Design review of an antibody Fv against DNA polymerase III subunit epsilon

The target was DNA polymerase III subunit epsilon from Alphaproteobacteria, possibly a single domain: MKRMWAVDVEGNGATPPEIIELGIVEMDGLRLTGRVKHWQFRPELEITPIVSRIHGITNEDVADAPPFDDVVDDILLWLEEAPIVGHNVRVELESLSKVLPGWKPAAAYDTLKVARRLLPYQEKFGLEPLGEALGLKDAASKAVGGGAAHSAPYDAAMSAILLERLLTPLSVTERDSVLMDADIINVRQGSLL

The starting Fv, numbered sequentially along each chain: VH: EVQLVESGGGLVQPGGSLRLSCAASGFTVSNYAMHWVRQAPGKGLEWVAYIFGDGYIQYYADSVKGRFTISADTSKNTAYLQMNSLRAEDTAVYYCARGIVETKNTQELDLVFAYWGQGTLVTVSS VL: DIQMTQSPSSLSASVGDRVTITCRASQSIRHFLAWYQQKPGKAPKLLIYSASKLQSGVPSRFSGSRSGTDFTLTISSLQPEDFATYYCQQDDSTPFTFGQGTKVEIK

Predicted complex (target, then binder):
């Protein structure tokens, strides 16, 4: 299996932000497997009202959740060094790298970069607008067992399905090219220019 | 209470077809990975196929790929295994099984077989 | 396909004995290993998942451990109801493969 994890994190809105939610969705190449993992964490600083309104997670929702440090080993066991996939995935890569000691994914594929390359006439490139424009919401909900929209697992599934939808029509050679360009870890020498 | 009841097994000639049903109760079929696992008489266990996401996700063992089709009908809360081009080596008890979900401080949709039906016997013989 | 090799294929033991069954994967499957118990004429029952996590309702005398690609099911003190066939299964990647089984019999 060529395992990848589609990932999404949500924060408490503090400075610096603390992770309060992590969703991961397993991919076998471009195919979803149905394996989903979802964690919530109790932050040291309260979740701000602004970000709570955006992702829907309240301080009460996480009051009984473990602190992040209590589950680091479990998260590392799941993620290992498999590539990650996400929409604007630098956010996930940077925030997880700060709290997961020794974690080094083999690649990090940014579905925002994929969409910008393959959808030249698209006006909005946020995950929610792309999901709406491409009709991905129903598939994303089903991929996490009918779970609520806008949760971390749902948003991770949306990124995975977006990647699958955009790359499936391409030849193997063109898929490899798009993924190489979208990888924010293994930057090609020429792309730096 | 979670329950899985298989039906549709029987005697069929090689090259024939049969449709197995797995009636579920105590949960909604589309919210879980539903598996078929078979066991030839006196032998070990062999995974056959699974379905998840109301059919969006489907996987098959190589030995049945192209001959078997897994499906689900949420309105009847039932999973199905359509078996075509049956062979003698398909003779087995067929179990349906449901994946696990952890709800501690995490939610996990996983592909292990937490709940099993009683099984239904399929015999492929001339 | 990932091969799962169980050892032994059968064993005889007495009530109260410590029983150990091993399972080796042909490649890394990380923690994606489950153990099942099956009694004659019955469906398998999940005991252990994720290599070491105990399924709800399973007695604490059952435990699982991992060392690389080697996995162990341990029954700390065998009870009369534990005489059965035990299977390991990897859920790392399709096809999900089982070991050939280990029959635990009364001595």
């Amino acid at each position: 299996m060529k395992r990848m994890w589609a990932v999404d994190v949500e924060g408490n809105g503090a400075t610096p932000p603390e992770i309060i939610e992590l969703g991961i969705v397993e991919m076998d190449g471009l195919r979803l497997t149905g394996r989903v993992k979802h964690w919530q964490f109790r932050p040291e600083l309260e979740i701000t009202p602004i970000v709570s309104r955006i992702h829907g997670i309240t301080n009460e929702d996480v009051a009984d959740a473990p602190p992040f440090d209590d589950v680091v080993d479990d998260i590392l066991l799941w993620l290992e060094e498999a590539p990650i996939v996400g929409h604007n995935v630098r956010v996930e890569l940077e925030s997880l790298s700060k709290v997961l000691p020794g974690w080094k994914p083999a690649a990090a594929y940014d579905t925002l970069k994929v969409a910008r390359r393959l959808l030249p006439y698209q006006e909005k490139f946020g995950l929610e607008p792309l999901g709406e424009a491409l009709g991905l919401k129903d598939a994303a909900s089903k991929a996490v067992g009918g779970g609520a929209a806008h949760s971390a697992p749902y948003d991770a599934a949306m990124s995975a399905i977006l990647l699958e939808r955009l790359l499936t029509p391409l030849s193997v050679t063109e898929r490899d090219s798009v993924l190489m360009d979208a990888d924010i870890i293994n930057v090609r020498q020429g792309s730096l220019l | 209470e979670v329950q899985l009841v298989e039906s549709g097994g029987g005697l069929v000639q090689p090259g024939g077809s049969l449709r197995l049903s797995c009636a579920a109760s105590g949960f909604t079929v589309s919210n879980y990975a539903m598996h078929w696992v078979r066991q030839a008489p006196g032998k070990g266990l062999e995974w056959v196929a699974y379905i998840f996401g109301d059919g969006y996700i489907q996987y098959y063992a190589d030995s049945v790929k192209g001959r078997f089709t897994i499906s689900a009908d949420t309105s009847k809360n039932t999973a199905y295994l359509q078996m075509n081009s049956l062979r003698a080596e398909d003779t087995a008890v067929y179990y349906c099984a449901r994946g696990i979900v952890e709800t501690k401080n995490t939610q996990e949709l996983d592909l292990v077989f937490a709940y099993w039906g009683q099984g239904t016997l399929v015999t492929v013989s001339s | 396909d990932i091969q799962m090799t169980q050892s032994p294929s059968s064993l005889s033991a007495s009530v109260g004995d410590r029983v150990t069954i091993t399972c080796r994967a042909s490649q890394s499957i990380r923690h994606f290993l489950a153990w099942y118990q099956q009694k004659p004429g019955k469906a398998p029952k999940l005991l252990i998942y994720s290599a070491s996590k105990l399924q709800s309702g399973v007695p604490s005398r059952f435990s699982g451990s991992r060392s690389g690609t080697d996995f162990t099911l341990t029954i700390s003190s065998l009870q009369p109801e534990d005489f059965a066939t035990y299977y390991c299964q990897q859920d790392d990647s399709t096809p999900f493969t089982f070991g050939q089984g280990t029959k635990v019999e009364i001595k």

Structures and binding outcomes alike came from predictions of the interface, not from measurements.

The first candidate combined heavy-chain G53V, Y59F and L111I. In the starting template, the glycine had grazed target K142, the tyrosine had rested against target R31 and T33 while hydrogen-bonding to the L32 backbone, and the leucine had touched target R35. Predicted binding was greatly reduced. Phenylalanine lost the hydrogen bond, while isoleucine still met R35. Valine reached target A139, K142 and A143, but its heavy-chain neighbours F52 and D54 lost some packing, suggesting crowding.

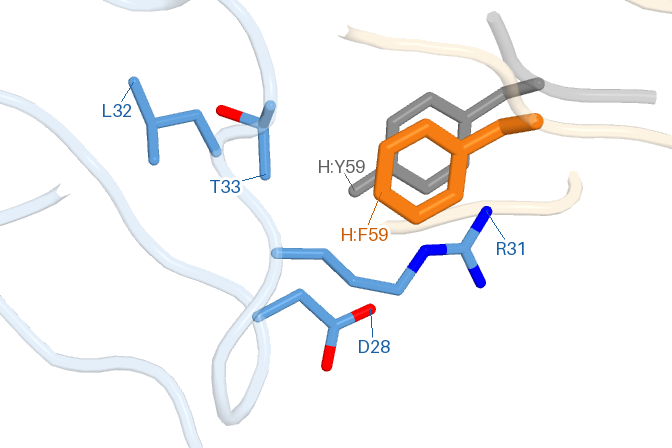
Heavy-chain Y59F beside target R31, L32 and T33, with the old side chain gray, the new one orange and target residues blue. Here and below, any dashes link polar atoms that lie close in one sampled model; the text goes by what most predictions agree on, which may be fewer bonds.

Heavy-chain D110T came next, with light-chain R30A and D91W. Both aspartates had formed salt bridges with target R35, and the arginine with target E80. This candidate ranked far lower and could not be placed reliably on the target. Removing so much charge pairing was a likely cause.

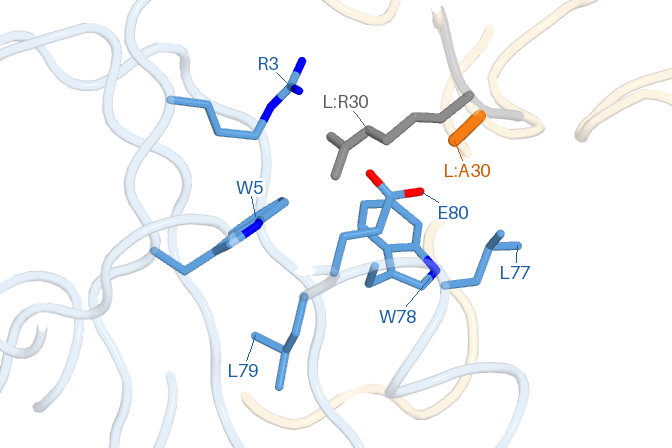
Light-chain R30A, overlaid on the template's pose, near target R3, W78 and E80.

The third candidate carried light-chain H31F and D92N. The histidine had lain against target L77, and the aspartate had held target R3 through a salt bridge and a backbone hydrogen bond. The modelled interaction got stronger, and this became the template. Phenylalanine covered both L77 and W78 of the target, while asparagine kept the backbone bond and replaced the salt bridge with a hydrogen bond. A nonpolar ring plausibly suited that hydrophobic patch, though neither swap was tested alone.

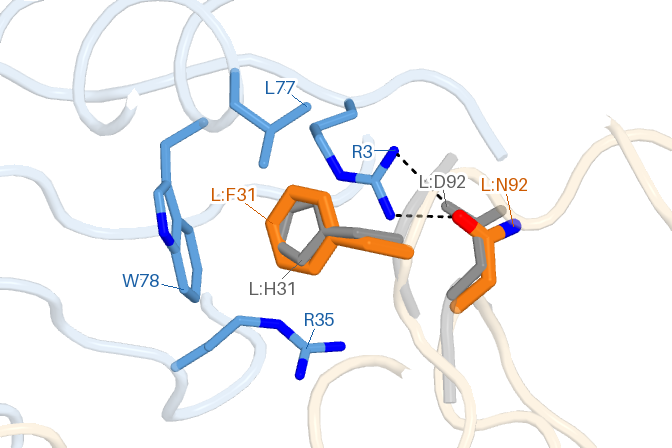
Light-chain D92N and H31F with target R3, R35, L77 and W78.

Heavy-chain N31F and Y56F were then joined by light-chain F31V. On the target, the asparagine had touched G145, the tyrosine had contacted L32, A139 and I161 and hydrogen-bonded to E164, and the phenylalanine had covered L77 and W78. The candidate ranked lower. Heavy-chain F31 still met G145 and heavy-chain F56 lost the E164 bond. Valine scarcely reached L77, so poorer coverage of that patch may have contributed.

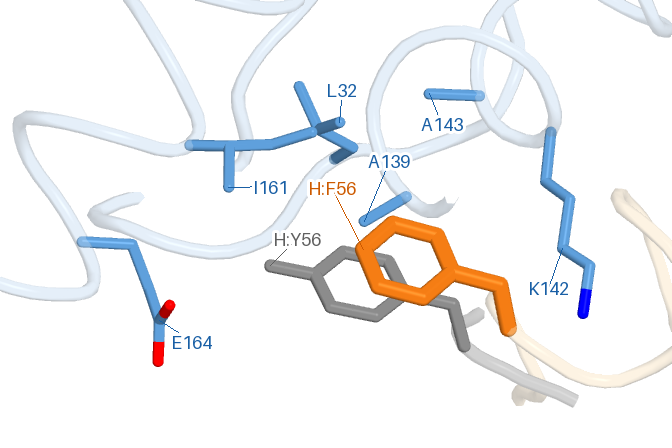
Heavy-chain Y56F among target L32, A139, I161 and E164.

The fifth candidate made heavy-chain Y56P, Y59F and L111P. The tyrosines had hydrogen-bonded to target E164 and the L32 backbone, respectively, and the leucine had leaned on target R35. Together the swaps were predicted to diminish binding sharply. Heavy-chain P56 made no lasting contact, F59 lost its hydrogen bond, and P111 stayed against target R35. Proline restricts the backbone and may also have strained both loops.

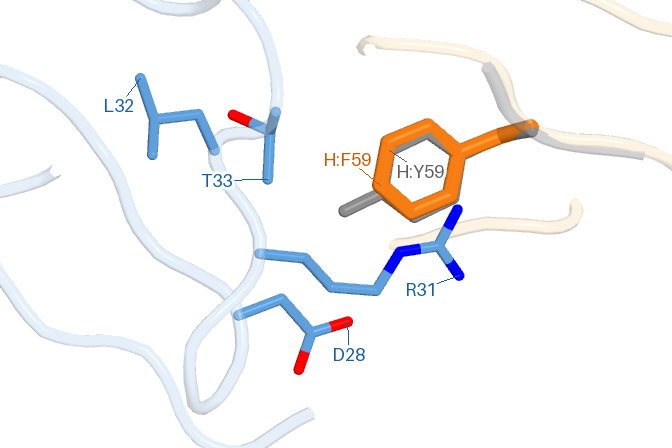
Heavy-chain Y59F near target D28, R31, L32 and T33.

Heavy-chain N31L, Q107M and L111Y followed. The asparagine had met target G145, the glutamine had only brushed target V36, K37, H38 and V144, and the leucine had contacted target R35. The modelled interaction got much weaker. The new leucine kept the G145 contact, methionine grazed K37, and tyrosine gained hydrogen bonds to the target backbone from T33 to R35. Heavy-chain Y50 lost its packing against T33, but the contacts did not readily explain so large a drop.

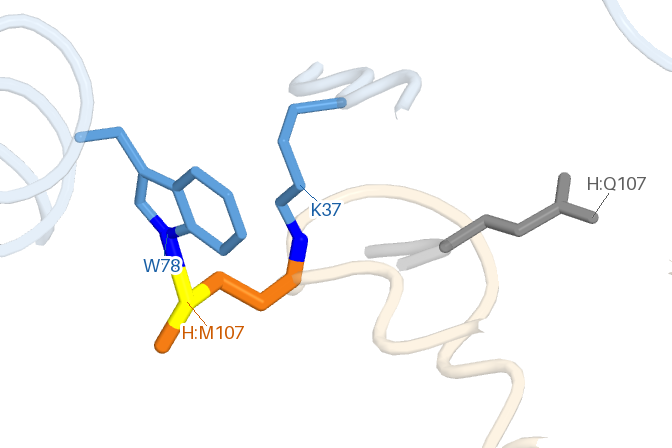
Heavy-chain Q107M near target K37 and W78, with the template overlaid on the new pose.

The seventh candidate paired heavy-chain F52M and L111A, replacing a ring against target G34 and A143 and a leucine against target R35. It ranked far lower. Methionine retained only G34, alanine had no stable contact, and the Fv shifted, losing salt bridges to target K142 and K37. The original side chains may have helped seat the heavy chain.

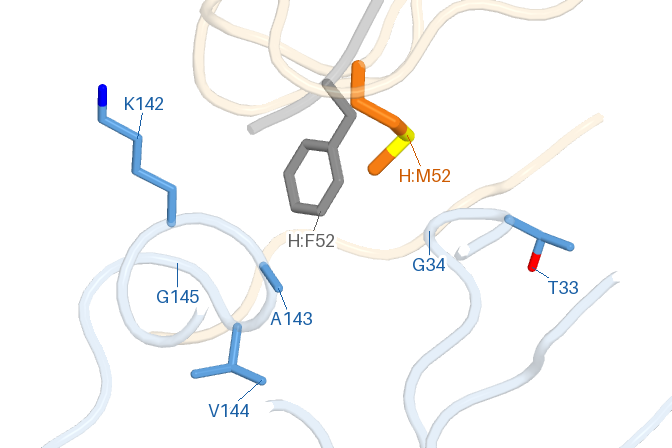
Heavy-chain F52M beside target G34, A143, V144 and G145.

Heavy-chain N31M and Y50I altered the asparagine beside target G145 and a tyrosine that had rested on target T33 and hydrogen-bonded to its backbone. Predicted binding was reduced. Methionine preserved the G145 contact, but isoleucine hardly reached T33, and heavy-chain Q58 lost its backbone bond to target R31. A looser hold on this target loop was a plausible reason.

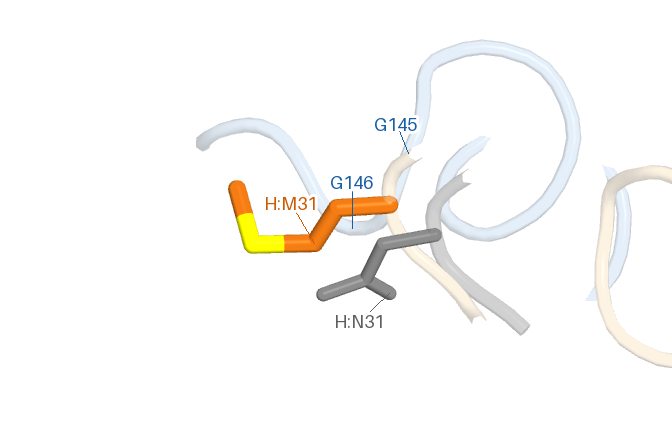
Heavy-chain N31M with target G145 and G146.

In the ninth candidate, heavy-chain L109Y accompanied light-chain F32Q. The leucine had paired backbones with target V36 and touched V36 and V144, while the phenylalanine had lain against target R35 and W78. Predicted binding was essentially unchanged, and the template stayed. Tyrosine kept the leucine's contacts, reached target G145 and hydrogen-bonded to the V144 backbone, whereas glutamine made only glancing contacts. A gain and a loss may have cancelled.

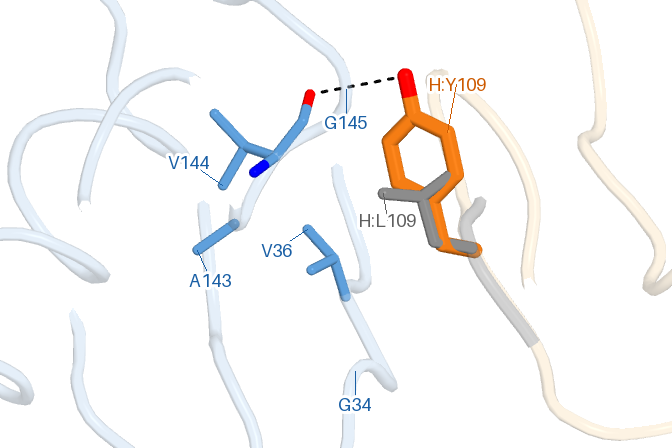
Heavy-chain L109Y beside target V36, V144 and G145.

Heavy-chain N31K was tried with light-chain R30W and D91N. The asparagine had touched target G145, the arginine had bound target E80 and the L77 and W78 backbones, and the aspartate had paired with target R35. The candidate ranked far lower, with no dependable placement on the target. As in the second candidate, the light chain had given up charged partners for both E80 and R35, which probably mattered.

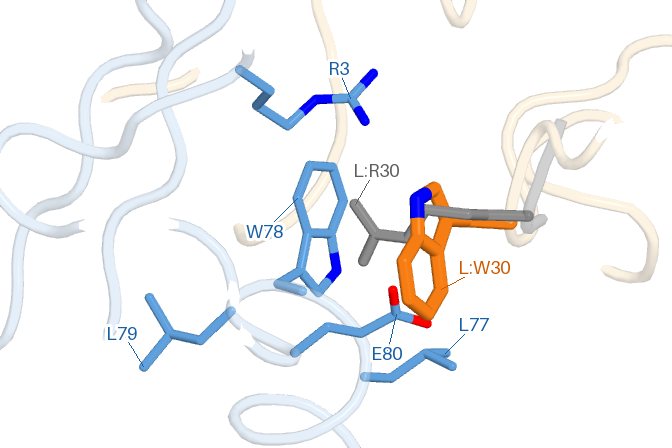
Light-chain R30W, overlaid on the template's pose, near target L77, W78 and E80.

The eleventh candidate brought together heavy-chain N31S and light-chain R30H and F32Y. The asparagine had sat against target G145, the arginine had formed a salt bridge with target E80, and the phenylalanine had contacted target R35 and W78. It ranked about level and was not kept. Serine hydrogen-bonded to the G145 backbone, histidine to E80 and tyrosine to target R3. These bonds, with new salt bridges to target K37 and D74, may have offset the arginine's loss.

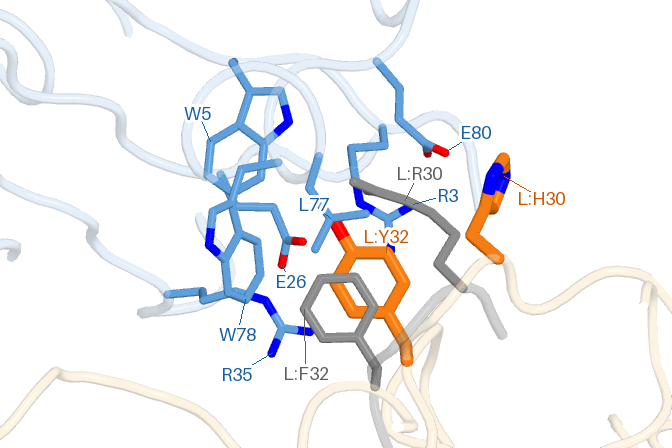
Light-chain F32Y and R30H with target R3, R35, W78 and E80.

Next came heavy-chain Y56F and K104G. The tyrosine had engaged target L32, A139, I161 and E164, while the lysine had no consistent partner. The modelled interaction stayed about as strong, leaving the template in place. Neither new residue held a steady contact, suggesting that the E164 bond was dispensable and that the fourth candidate's decline owed more to its other swaps.

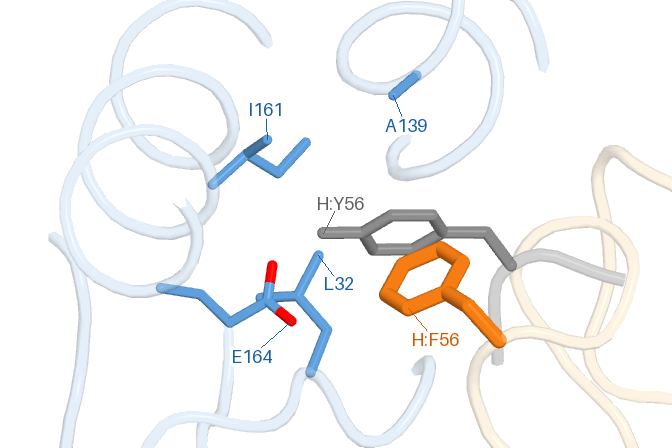
Heavy-chain Y56F near target L32, A139, I161 and E164.

The thirteenth candidate introduced heavy-chain A33I, Q58I and L109Q. The alanine had lacked a regular contact, the glutamine's backbone had bonded to target R31, and the leucine had touched target V36 and V144. This set was predicted to boost binding and became the template. Heavy-chain I33 reached target G34, and the backbone bonds to R31 and V36 survived, although the leucine's packing disappeared. Heavy-chain N105 now met target H38, and heavy-chain Q107 touched target G147 and hydrogen-bonded to S151. Filling space beside G34 and resettling the third heavy-chain loop could each have helped.

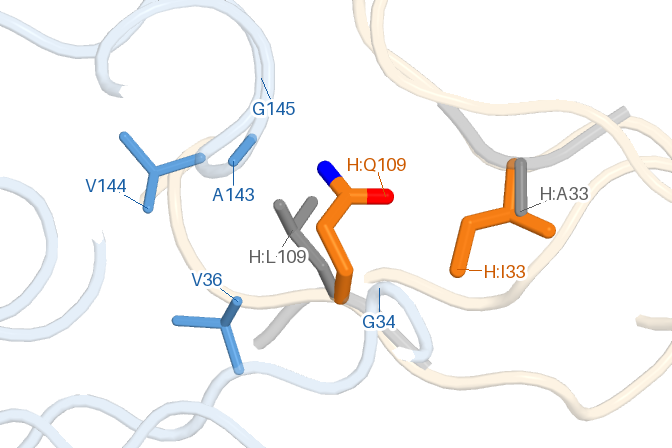
Heavy-chain L109Q and A33I with target G34, V36 and V144.

Heavy-chain G53Y was combined with light-chain R30W and F32M. The glycine had skimmed target K142, the arginine had held target L77, W78 and E80, and the phenylalanine had met target R3, R35 and W78. Predicted binding was sharply reduced. Methionine kept the ring's partners, but tryptophan merely rested on E80. Tyrosine reached target K142, G145 and G146 while heavy-chain N31, D54 and Y56 lost packing contacts, again suggesting crowding.

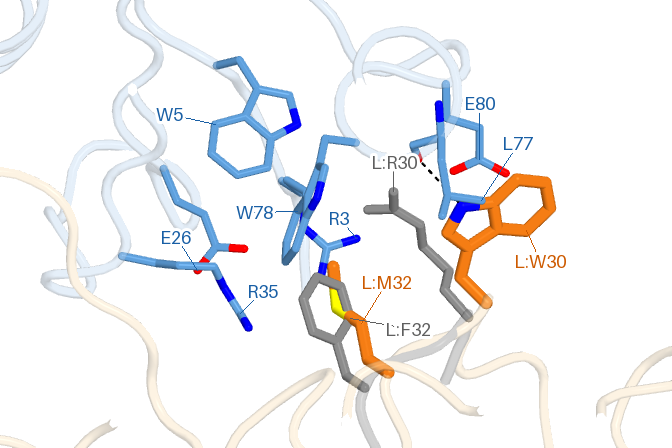
Light-chain R30W and F32M beside target R3, R35, W78 and E80.

Heavy-chain F52T and E108W replaced a ring spanning target G34 and A143 to G145, and a glutamate that had formed a salt bridge with target K37 and a hydrogen bond to the H38 backbone. The modelled interaction got weaker. Threonine only skimmed G34 and tryptophan hardly met target V36, so lost packing and lost charge pairing were both possible causes.

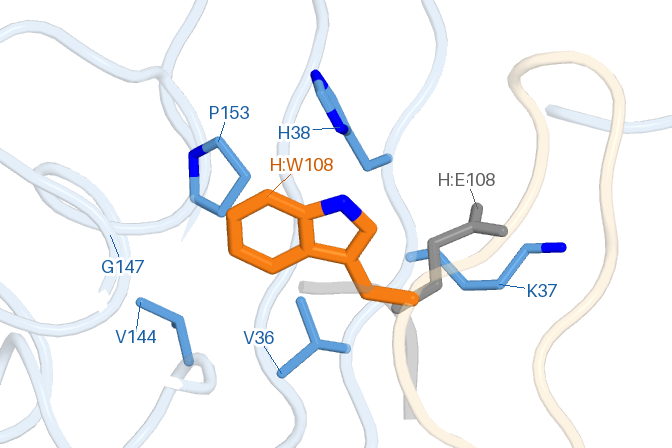
Heavy-chain E108W near target V36, K37 and H38.

The best design was the thirteenth candidate, which ranked higher than the start and had a confidently predicted interface. It carried heavy-chain A33I, Q58I and L109Q with light-chain H31F and D92N.

Its sequence: VH: EVQLVESGGGLVQPGGSLRLSCAASGFTVSNYIMHWVRQAPGKGLEWVAYIFGDGYIIYYADSVKGRFTISADTSKNTAYLQMNSLRAEDTAVYYCARGIVETKNTQEQDLVFAYWGQGTLVTVSS VL: DIQMTQSPSSLSASVGDRVTITCRASQSIRFFLAWYQQKPGKAPKLLIYSASKLQSGVPSRFSGSRSGTDFTLTISSLQPEDFATYYCQQDNSTPFTFGQGTKVEIK

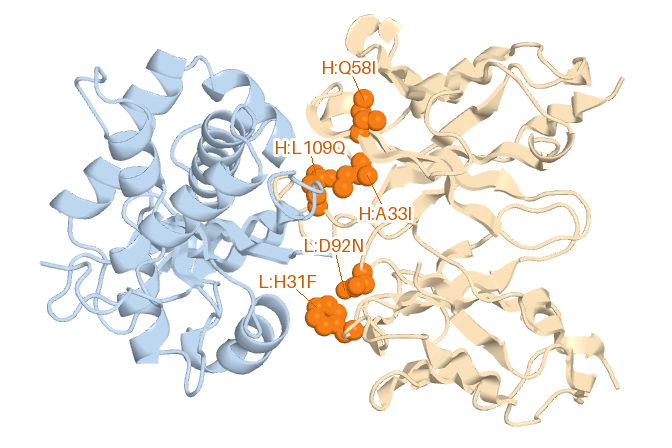
The whole final complex, with the target pale blue, the binder pale orange and side chains that differ from the start as orange spheres.

Because swaps always came in groups, preferences at single positions remained inferences. The predictions favored acidic side chains facing the target's basic residues: light-chain D91 and heavy-chain D110 at R35, and heavy-chain E108 at K37. They also favored phenylalanine at light-chain 31 over target L77 and W78, hydrophobic heavy-chain I33 and F52 around target G34, and heavy-chain Y50 and Y59 hydrogen-bonding to the target backbone at T33 and L32. Target E80 appeared to want a hydrogen-bond donor such as arginine or histidine at light-chain 30. Heavy-chain 58 and 109 and light-chain 92 bonded through their backbones and accepted other side chains.

The predictions argued against enlarging heavy-chain G53, removing the ring of heavy-chain F52, or stripping the partners of target R35 and E80 together. They also favored keeping heavy-chain L111 against target R35, since every candidate that replaced it ranked far lower, even when the replacement added hydrogen bonds.